# Designing a nanobody against a bacterial SRPBCC family protein

How does a binder hold on to a surface that is largely at home in water? That was the problem at this site on a bacterial SRPBCC family protein, where serines, glutamines and acidic side chains lay among a few nonpolar ones. Burying a polar group costs it its water, so a binder has to offer something in return.

The target sequence was: MSPIKITRTINSPANIVFNTVADISQFSEAIPHITKVEFLTDQKSGVGTRFIETRLMRGKEASTELEVTEYVENERIRLVTDNHGSVWDTVFTVSQQGEKTELVMIMDSKPYKLIPKLTYPLIKGIIAKAVESDMDSVKQFCEQKVSD

The starting nanobody was: EVQLVESGGGVVQPGGSLRLSCAASGFTFSRYHMYWYRQAAGIERELIAAIAFNGELIYVDSVKGRFTISRDNSENTMYLQMNSLRAEDTGLYYCARKRRARSGENLNSDNIDSWGQGTLVTVSS

Structure prediction before any mutation:
Amino acid sequence: MSPIKITRTINSPANIVFNTVADISQFSEAIPHITKVEFLTDQKSGVGTRFIETRLMRGKEASTELEVTEYVENERIRLVTDNHGSVWDTVFTVSQQGEKTELVMIMDSKPYKLIPKLTYPLIKGIIAKAVESDMDSVKQFCEQKVSD
Amino acid sequence: EVQLVESGGGVVQPGGSLRLSCAASGFTFSRYHMYWYRQAAGIERELIAAIAFNGELIYVDSVKGRFTISRDNSENTMYLQMNSLRAEDTGLYYCARKRRARSGENLNSDNIDSWGQGTLVTVSS
């Protein structure tokens, strides 16, 4: 199963881009479908941080528990969830490219139960479209913030 | 100081239409998501529609296809066009802004820091 990989070149410094995708409390500022975040750990940043993220999807709320499994400030954050028989693994990487920043998101799904193995090809396109939209919103947010 | 002023409410028959406005001041309107909430008698305020800083539209099922949210960033105004109104749409309609959450803070409806005074919509025969 191939991962979803999305790249955006963003006219904003790498620290602003990284904080937009890595500051868990502020996810909704760039990604409007994220309506709730509830921390499950006392720590709020860095490896081992766990939280519940709620999205409003097609008029209904859907919640997912995520754990930060990798964190390198201004460079990389990895988020992992086990959701309905699949492990979803998402990594964001930022790299400064002169005055612009390259943001790369790689999302991989590893289904281990039968139903998710059978349904993954059908939902992958839907997930990819949603994440493409999120990445566009992150780019627009970062570029609007700089121009002000 | 942040101010949100709703207008356009009134009395309308079932099947009718109304257009609500929310005039905003005291902040950079174009950088914020804006929200419409509705409160019927005896019920908590409920989100019905939102429009993101970038124009992305979000609706709950009960209004999808009947209501259209829009924004005019040059006029610092958000709108809600309500068509095919039903008796259950009766209530006080609020516009709202969500404040920027601090790092480490839970994000929920309690992050709404500004509400308008509300505009009353009554759908009755």

All structures and outcomes here were computed, and none was checked by experiment. Residues are numbered sequentially along each chain, without an antibody numbering scheme.

At the start, the binder's His33, Ala52 and Ile58 gathered around target Pro32. Binder Phe53 lay against the target helix bearing Gln140 and Phe141, while CDR3 reached from target Asp23 and Ser25 to the strand containing Val37. Each design was made from the best one so far, which I'll call the baseline, and compared with it.

1. We begin with N54T in CDR2 and S109R in CDR3, which together scored above the baseline. Binder Asn54 had hydrogen-bonded to target Ser137 and Gln140, whereas threonine simply rested against Gln140. Position 109 had no lasting contact before or after. Nearby, binder Glu56 gained a hydrogen bond to target Ser133, and some bonds involving backbone changed partners. The interface may have settled into a better fit, though neither substitution could be credited alone. Both were carried forward.

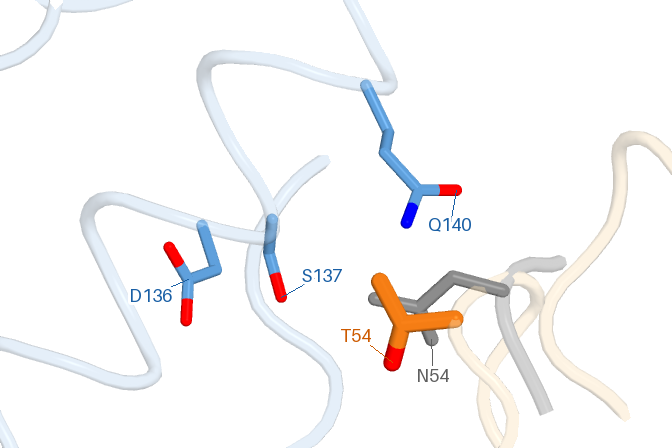
N54T is shown beside target Asp136, Ser137 and Gln140, with the old side chain gray, the new one orange and the target's residues blue. Throughout, dashed lines are the polar contacts of just the one model drawn; the discussion ignores those that don't recur across predictions.

2. The pair H33Y and E105R was strongly disfavored by the calculation. In CDR1, binder His33 had hydrogen-bonded to the backbone of target Ala30 and leaned on Pro32, while Glu105 in CDR3 only grazed target Asp23 and Ser25. The variant could not be placed reliably, leaving no new contacts to inspect. Tyrosine may have been too bulky, but the charge reversal could also have mattered.

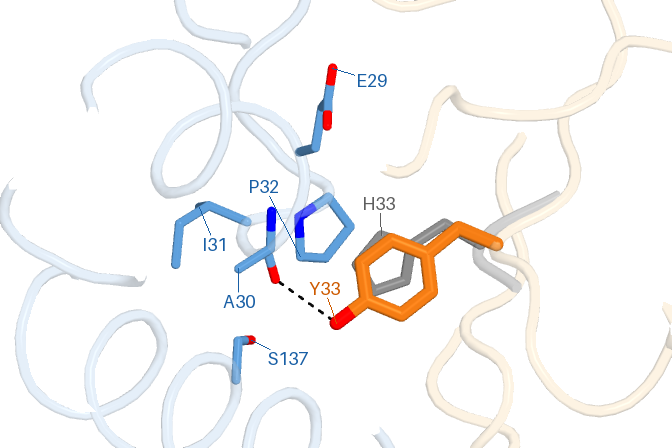
H33Y is shown with target Glu29, Ala30, Ile31, Pro32 and Ser137.

3. On its own, F53M in CDR2 scored far below the baseline. The binder's phenylalanine had lain against target Gln140 and Phe141. Methionine still reached Phe141 and made a backbone hydrogen bond to Gln140, and binder Asp61 gained a salt bridge to target Lys60. Even so, a flexible chain was probably a poor replacement for a broad, rigid ring on this helix.

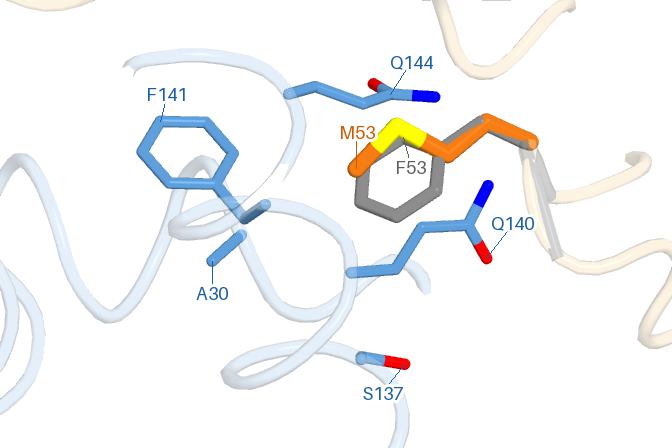
F53M is shown with target Ala30, Ser137, Gln140, Phe141 and Gln144.

4. Farther along CDR2, Y59M was expected to hurt considerably. Binder Tyr59 had only brushed target Leu56 and Gly59, and methionine kept a faint contact with Gly59. Such marginal contacts did not explain so large a drop.

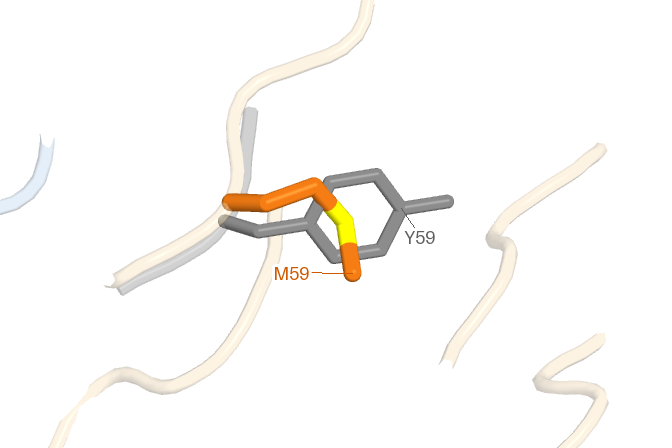
Y59M is shown with no target residue near enough to draw.

5. Near the end of CDR3, D113Y scored far above the baseline. Binder Asp113 had made no persistent contact, and tyrosine merely skimmed target Thr35. The larger changes lay elsewhere: binder framework residue Leu47 met target Leu56, binder Ile112 settled against target Thr35, and binder Arg109 formed a salt bridge with target Glu61. A backbone bond between binder Asp61 and target Gly59 was lost. Replacing a charge with an aromatic ring may have helped indirectly, by repositioning the loop. The baseline now carried N54T, S109R and D113Y.

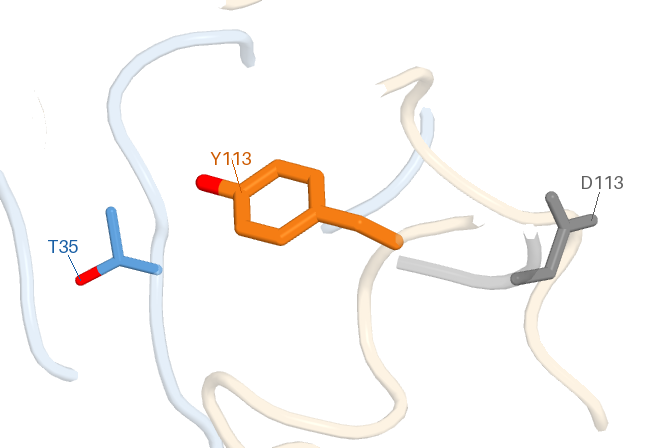
D113Y is shown beside target Thr35.

6. The calculation disfavored H33Y combined with F53Y. Binder Tyr33 stayed against target Pro32 but lacked histidine's bond to the Ala30 backbone. Binder Tyr53 touched and hydrogen-bonded to target Gln140, while giving up phenylalanine's contacts with Ser137 and Phe141. Binder Ala52 also left Pro32, and binder Glu56 lost its bond to the target's own His33. The larger rings perhaps disturbed a close fit.

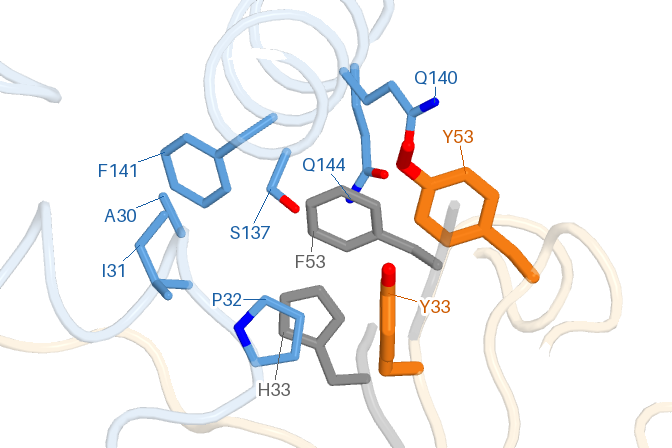
F53Y and H33Y are shown with target residues including Ala30, Pro32, Ser137, Gln140 and Phe141.

7. With N106V and I112P, both in CDR3, the design fell far below the baseline. Binder Asn106 had hydrogen-bonded to the backbone of target Phe39, and binder Ile112 had rested on target Thr35. No dependable arrangement emerged for the variant. Valine cannot make a side-chain hydrogen bond and proline restricts the backbone, so either might have unsettled the loop.

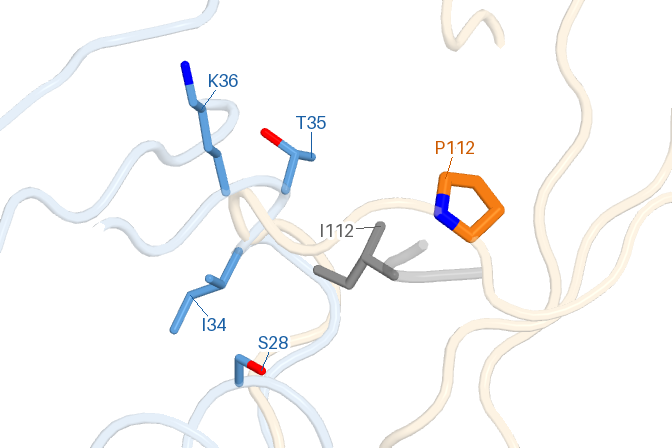
I112P is shown with target Ser28, Ile34, Thr35 and Lys36, the variant laid onto the earlier design's pose.

8. Taken alone, N106L was expected to hurt. Leucine made only glancing contact with target Phe39, where asparagine had bonded to the backbone. Binder Ile112 also lost target Thr35, although binder Asp61 regained its backbone bond to target Gly59. The likely lesson was that an exposed backbone group needs a polar partner, which a hydrocarbon of similar size cannot supply.

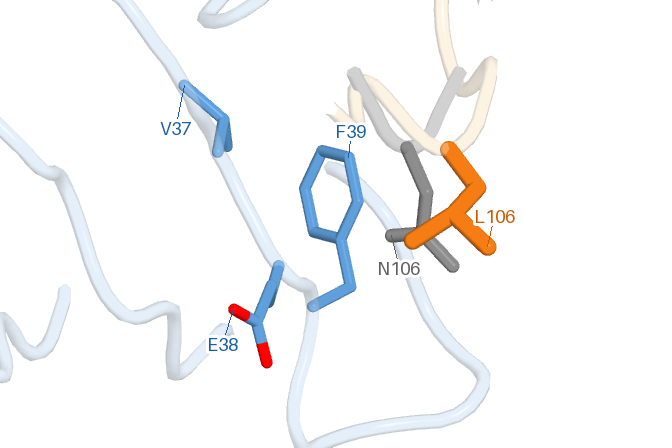
N106L is shown beside target Val37, Glu38 and Phe39.

9. Y35R in CDR1 and I58L in CDR2 together scored far below the baseline. Binder Tyr35 had both pressed against target Pro32 and hydrogen-bonded to its backbone, while binder Ile58 covered target Pro32 and His33. The variant's position was too uncertain to interpret. Putting a charge in place of a ring beside proline seemed a likely cost, though leucine's different branching may have contributed.

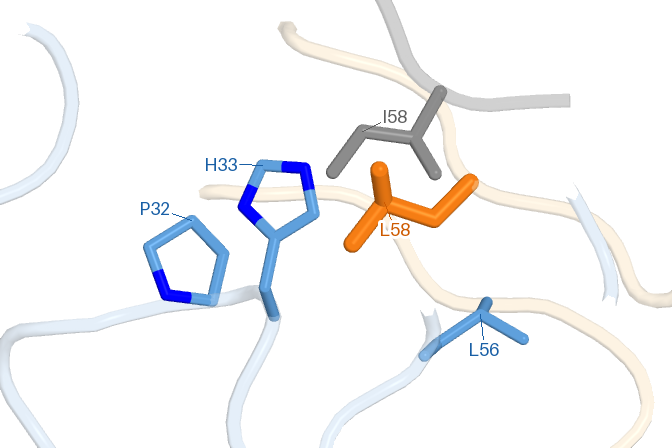
I58L is shown with target Pro32, His33 and Leu56.

10. Y59M, now on the baseline containing Tyr113, scored about level with it. Both the old and new side chains only grazed target Gly59. The contrast with the earlier large drop could have reflected the changed background or variability in the calculation. The substitution was not kept.

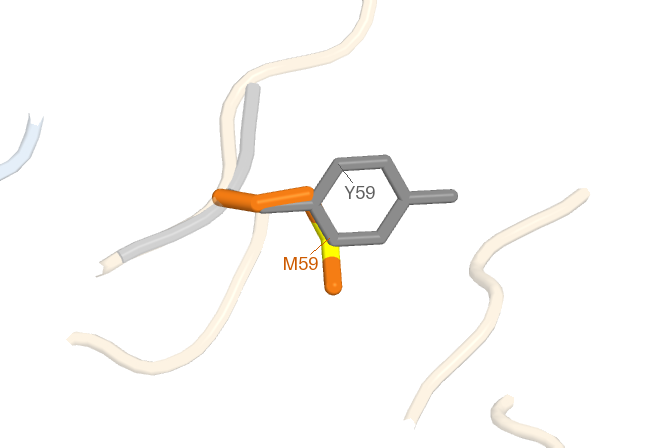
Y59M is shown without target residues, as none lay close enough.

11. T54I with Y113T was heavily disfavored. Binder Ile54 sat against target Gln140, which threonine had only brushed in this baseline, while Thr113 lost tyrosine's light touch on target Thr35. Despite gains elsewhere, binder Leu47 left target Leu56, binder Phe53 left target Ser137, and binder Tyr35 lost its bond to the Pro32 backbone. This fitted an indirect role for Tyr113, but the effect of Ile54 could not be separated out.

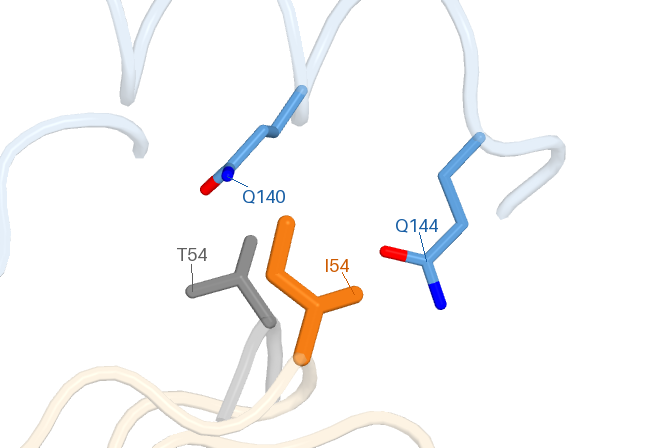
T54I is shown with target Gln140 and Gln144, the old binder laid onto the new pose.

12. The combination of Y35M and I58Q was expected to hurt a great deal. Binder Met35 scarcely reached target Pro32 and lacked tyrosine's hydrogen bond. Binder Gln58 touched and bonded to target His33 but no longer covered Pro32, and binder Glu56 lost its own bond to that histidine. A new polar contact apparently could not make up for uncovering the proline.

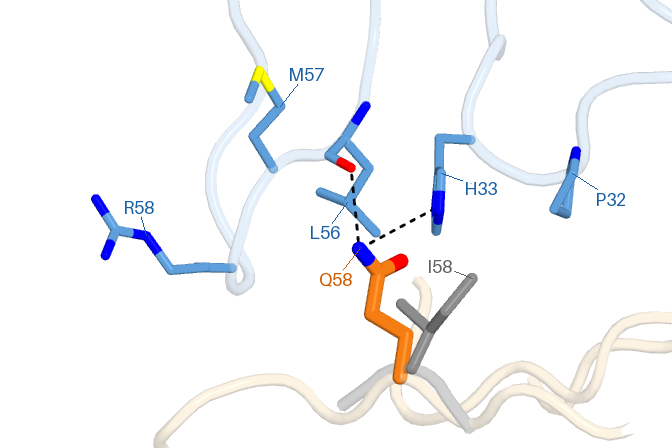
I58Q is shown with target Pro32, His33, Leu56, Met57 and Arg58.

13. H33I and A101K gave a design that scored below the baseline. Binder Ile33 contacted target Ala30, Ile31 and Pro32 but could not reproduce histidine's hydrogen bond. In CDR3, Lys101 exchanged alanine's contact with target Ser25 for a salt bridge to Asp23, keeping the backbone bond to Glu29. Among other shifts, binder Arg109 lost target Glu61 and binder Glu56 lost its bond to target His33. The new contacts seemed to be worth less than those they displaced.

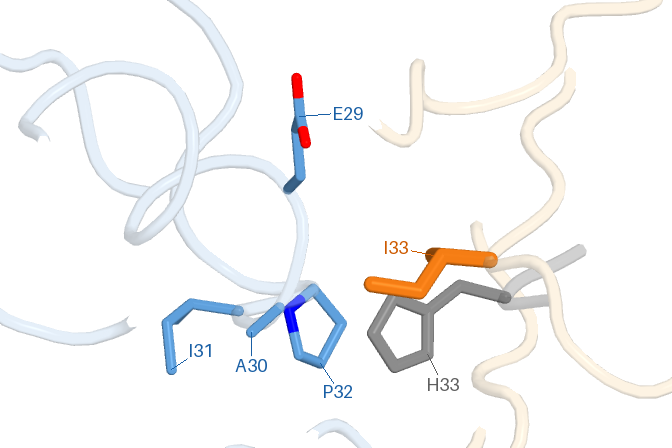
H33I is shown beside target Glu29, Ala30, Ile31 and Pro32.

14. The calculation was essentially indifferent to Y32H with L107M. Binder Tyr32 in CDR1 had only skimmed target Glu29, and histidine found no regular partner. In CDR3, Met107 retained leucine's packing and backbone hydrogen bond with target Val37, though not its contact with Ser25. Binder Arg100 also came away from target Glu29. The preserved link to the strand may have been what counted, and the baseline stayed unchanged.

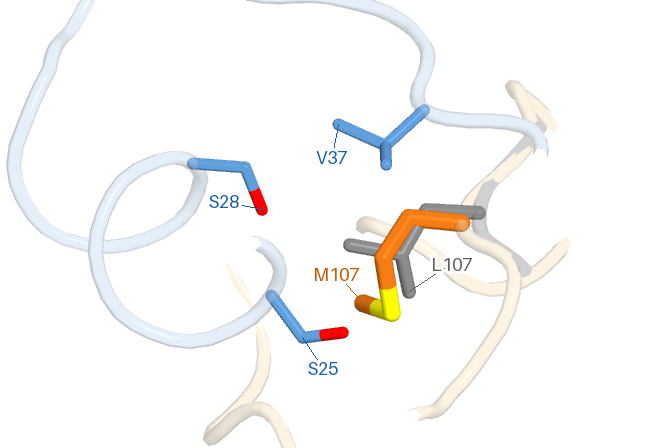
L107M is shown with target Ser25, Ser28 and Val37.

15. T54Y paired with E105S was disfavored. Binder Tyr54 engaged target Ser137 and Gln140 more fully than threonine had, including a hydrogen bond to Ser137. However, neighboring Phe53 shifted from target Ser137 to Gln144, and binder Glu56 lost its bond to target His33. Binder position 105 traded a backbone bond to target Ser25 for faint contacts with Ser25 and Phe39. Crowding in CDR2 or loosening in CDR3 could have been responsible.

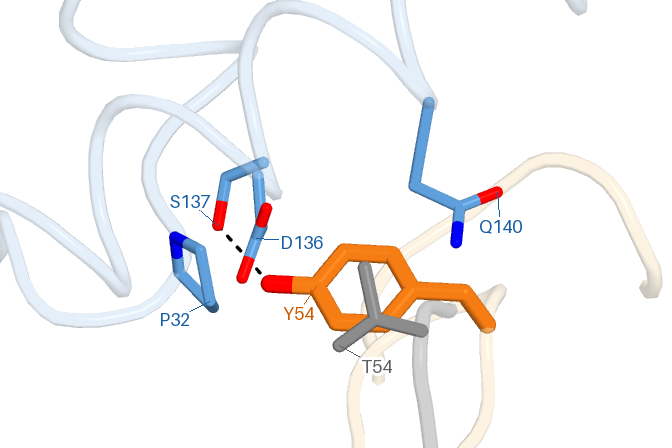
T54Y is shown with target Pro32, Asp136, Ser137 and Gln140.

16. By itself, L107M scored about the same as the baseline and was not adopted. Methionine again gave up target Ser25 while keeping the packing and backbone bond at Val37. A bond between two backbones needs no particular side chain, which probably explained why a similar nonpolar residue was tolerated.

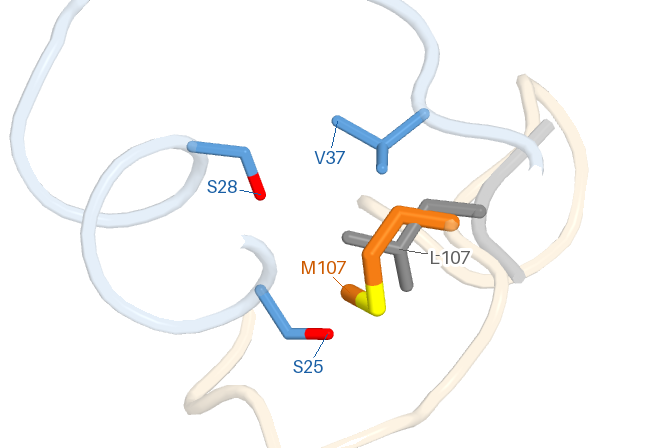
L107M is shown beside target Ser25, Ser28 and Val37.

The best design overall was therefore design 5, which carried N54T, S109R and D113Y. It scored far above the starting nanobody, and its interface was predicted with confidence.

Its sequence was: EVQLVESGGGVVQPGGSLRLSCAASGFTFSRYHMYWYRQAAGIERELIAAIAFTGELIYVDSVKGRFTISRDNSENTMYLQMNSLRAEDTGLYYCARKRRARSGENLNRDNIYSWGQGTLVTVSS

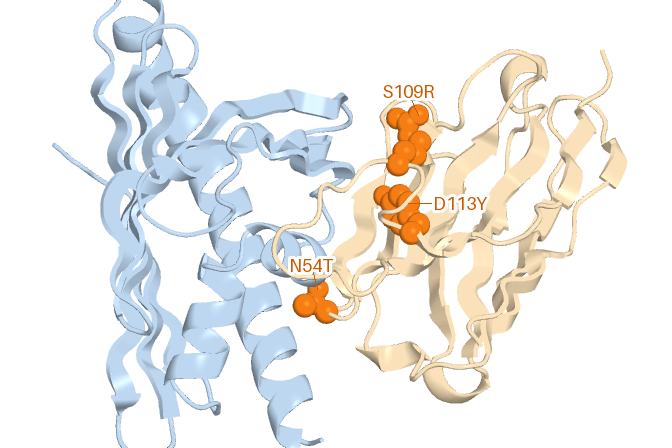
The whole final complex is shown with the target pale blue, the binder pale orange and the side chains that differ from the start as orange spheres.

So what did this target want from a binder? The predictions favored a close fit around target Pro32, with binder His33 and Tyr35 supplying rings that also hydrogen-bonded to backbone, and Ala52 and Ile58 supplying nonpolar cover. Substitutions there always came in pairs, so the evidence was stronger for the cluster than for any one member. Beside it, every design seen to lose the bond from binder Glu56 to target His33 scored lower.

Single substitutions gave clearer preferences on the binder: phenylalanine over methionine at 53 against the helix, asparagine over leucine at 106 against exposed backbone, and either leucine or methionine at 107. Tyrosine was strongly favored over aspartate at 113, apparently for supporting contacts made by Leu47, Arg109 and Ile112. Small Thr54 and positively charged Arg109 were favored as a pair.

The predictions argued against designs that uncovered the proline, removed polar partners from the target's backbone, or added bulk at binder positions 33 and 54, even when those designs offered a new hydrogen bond or salt bridge in exchange.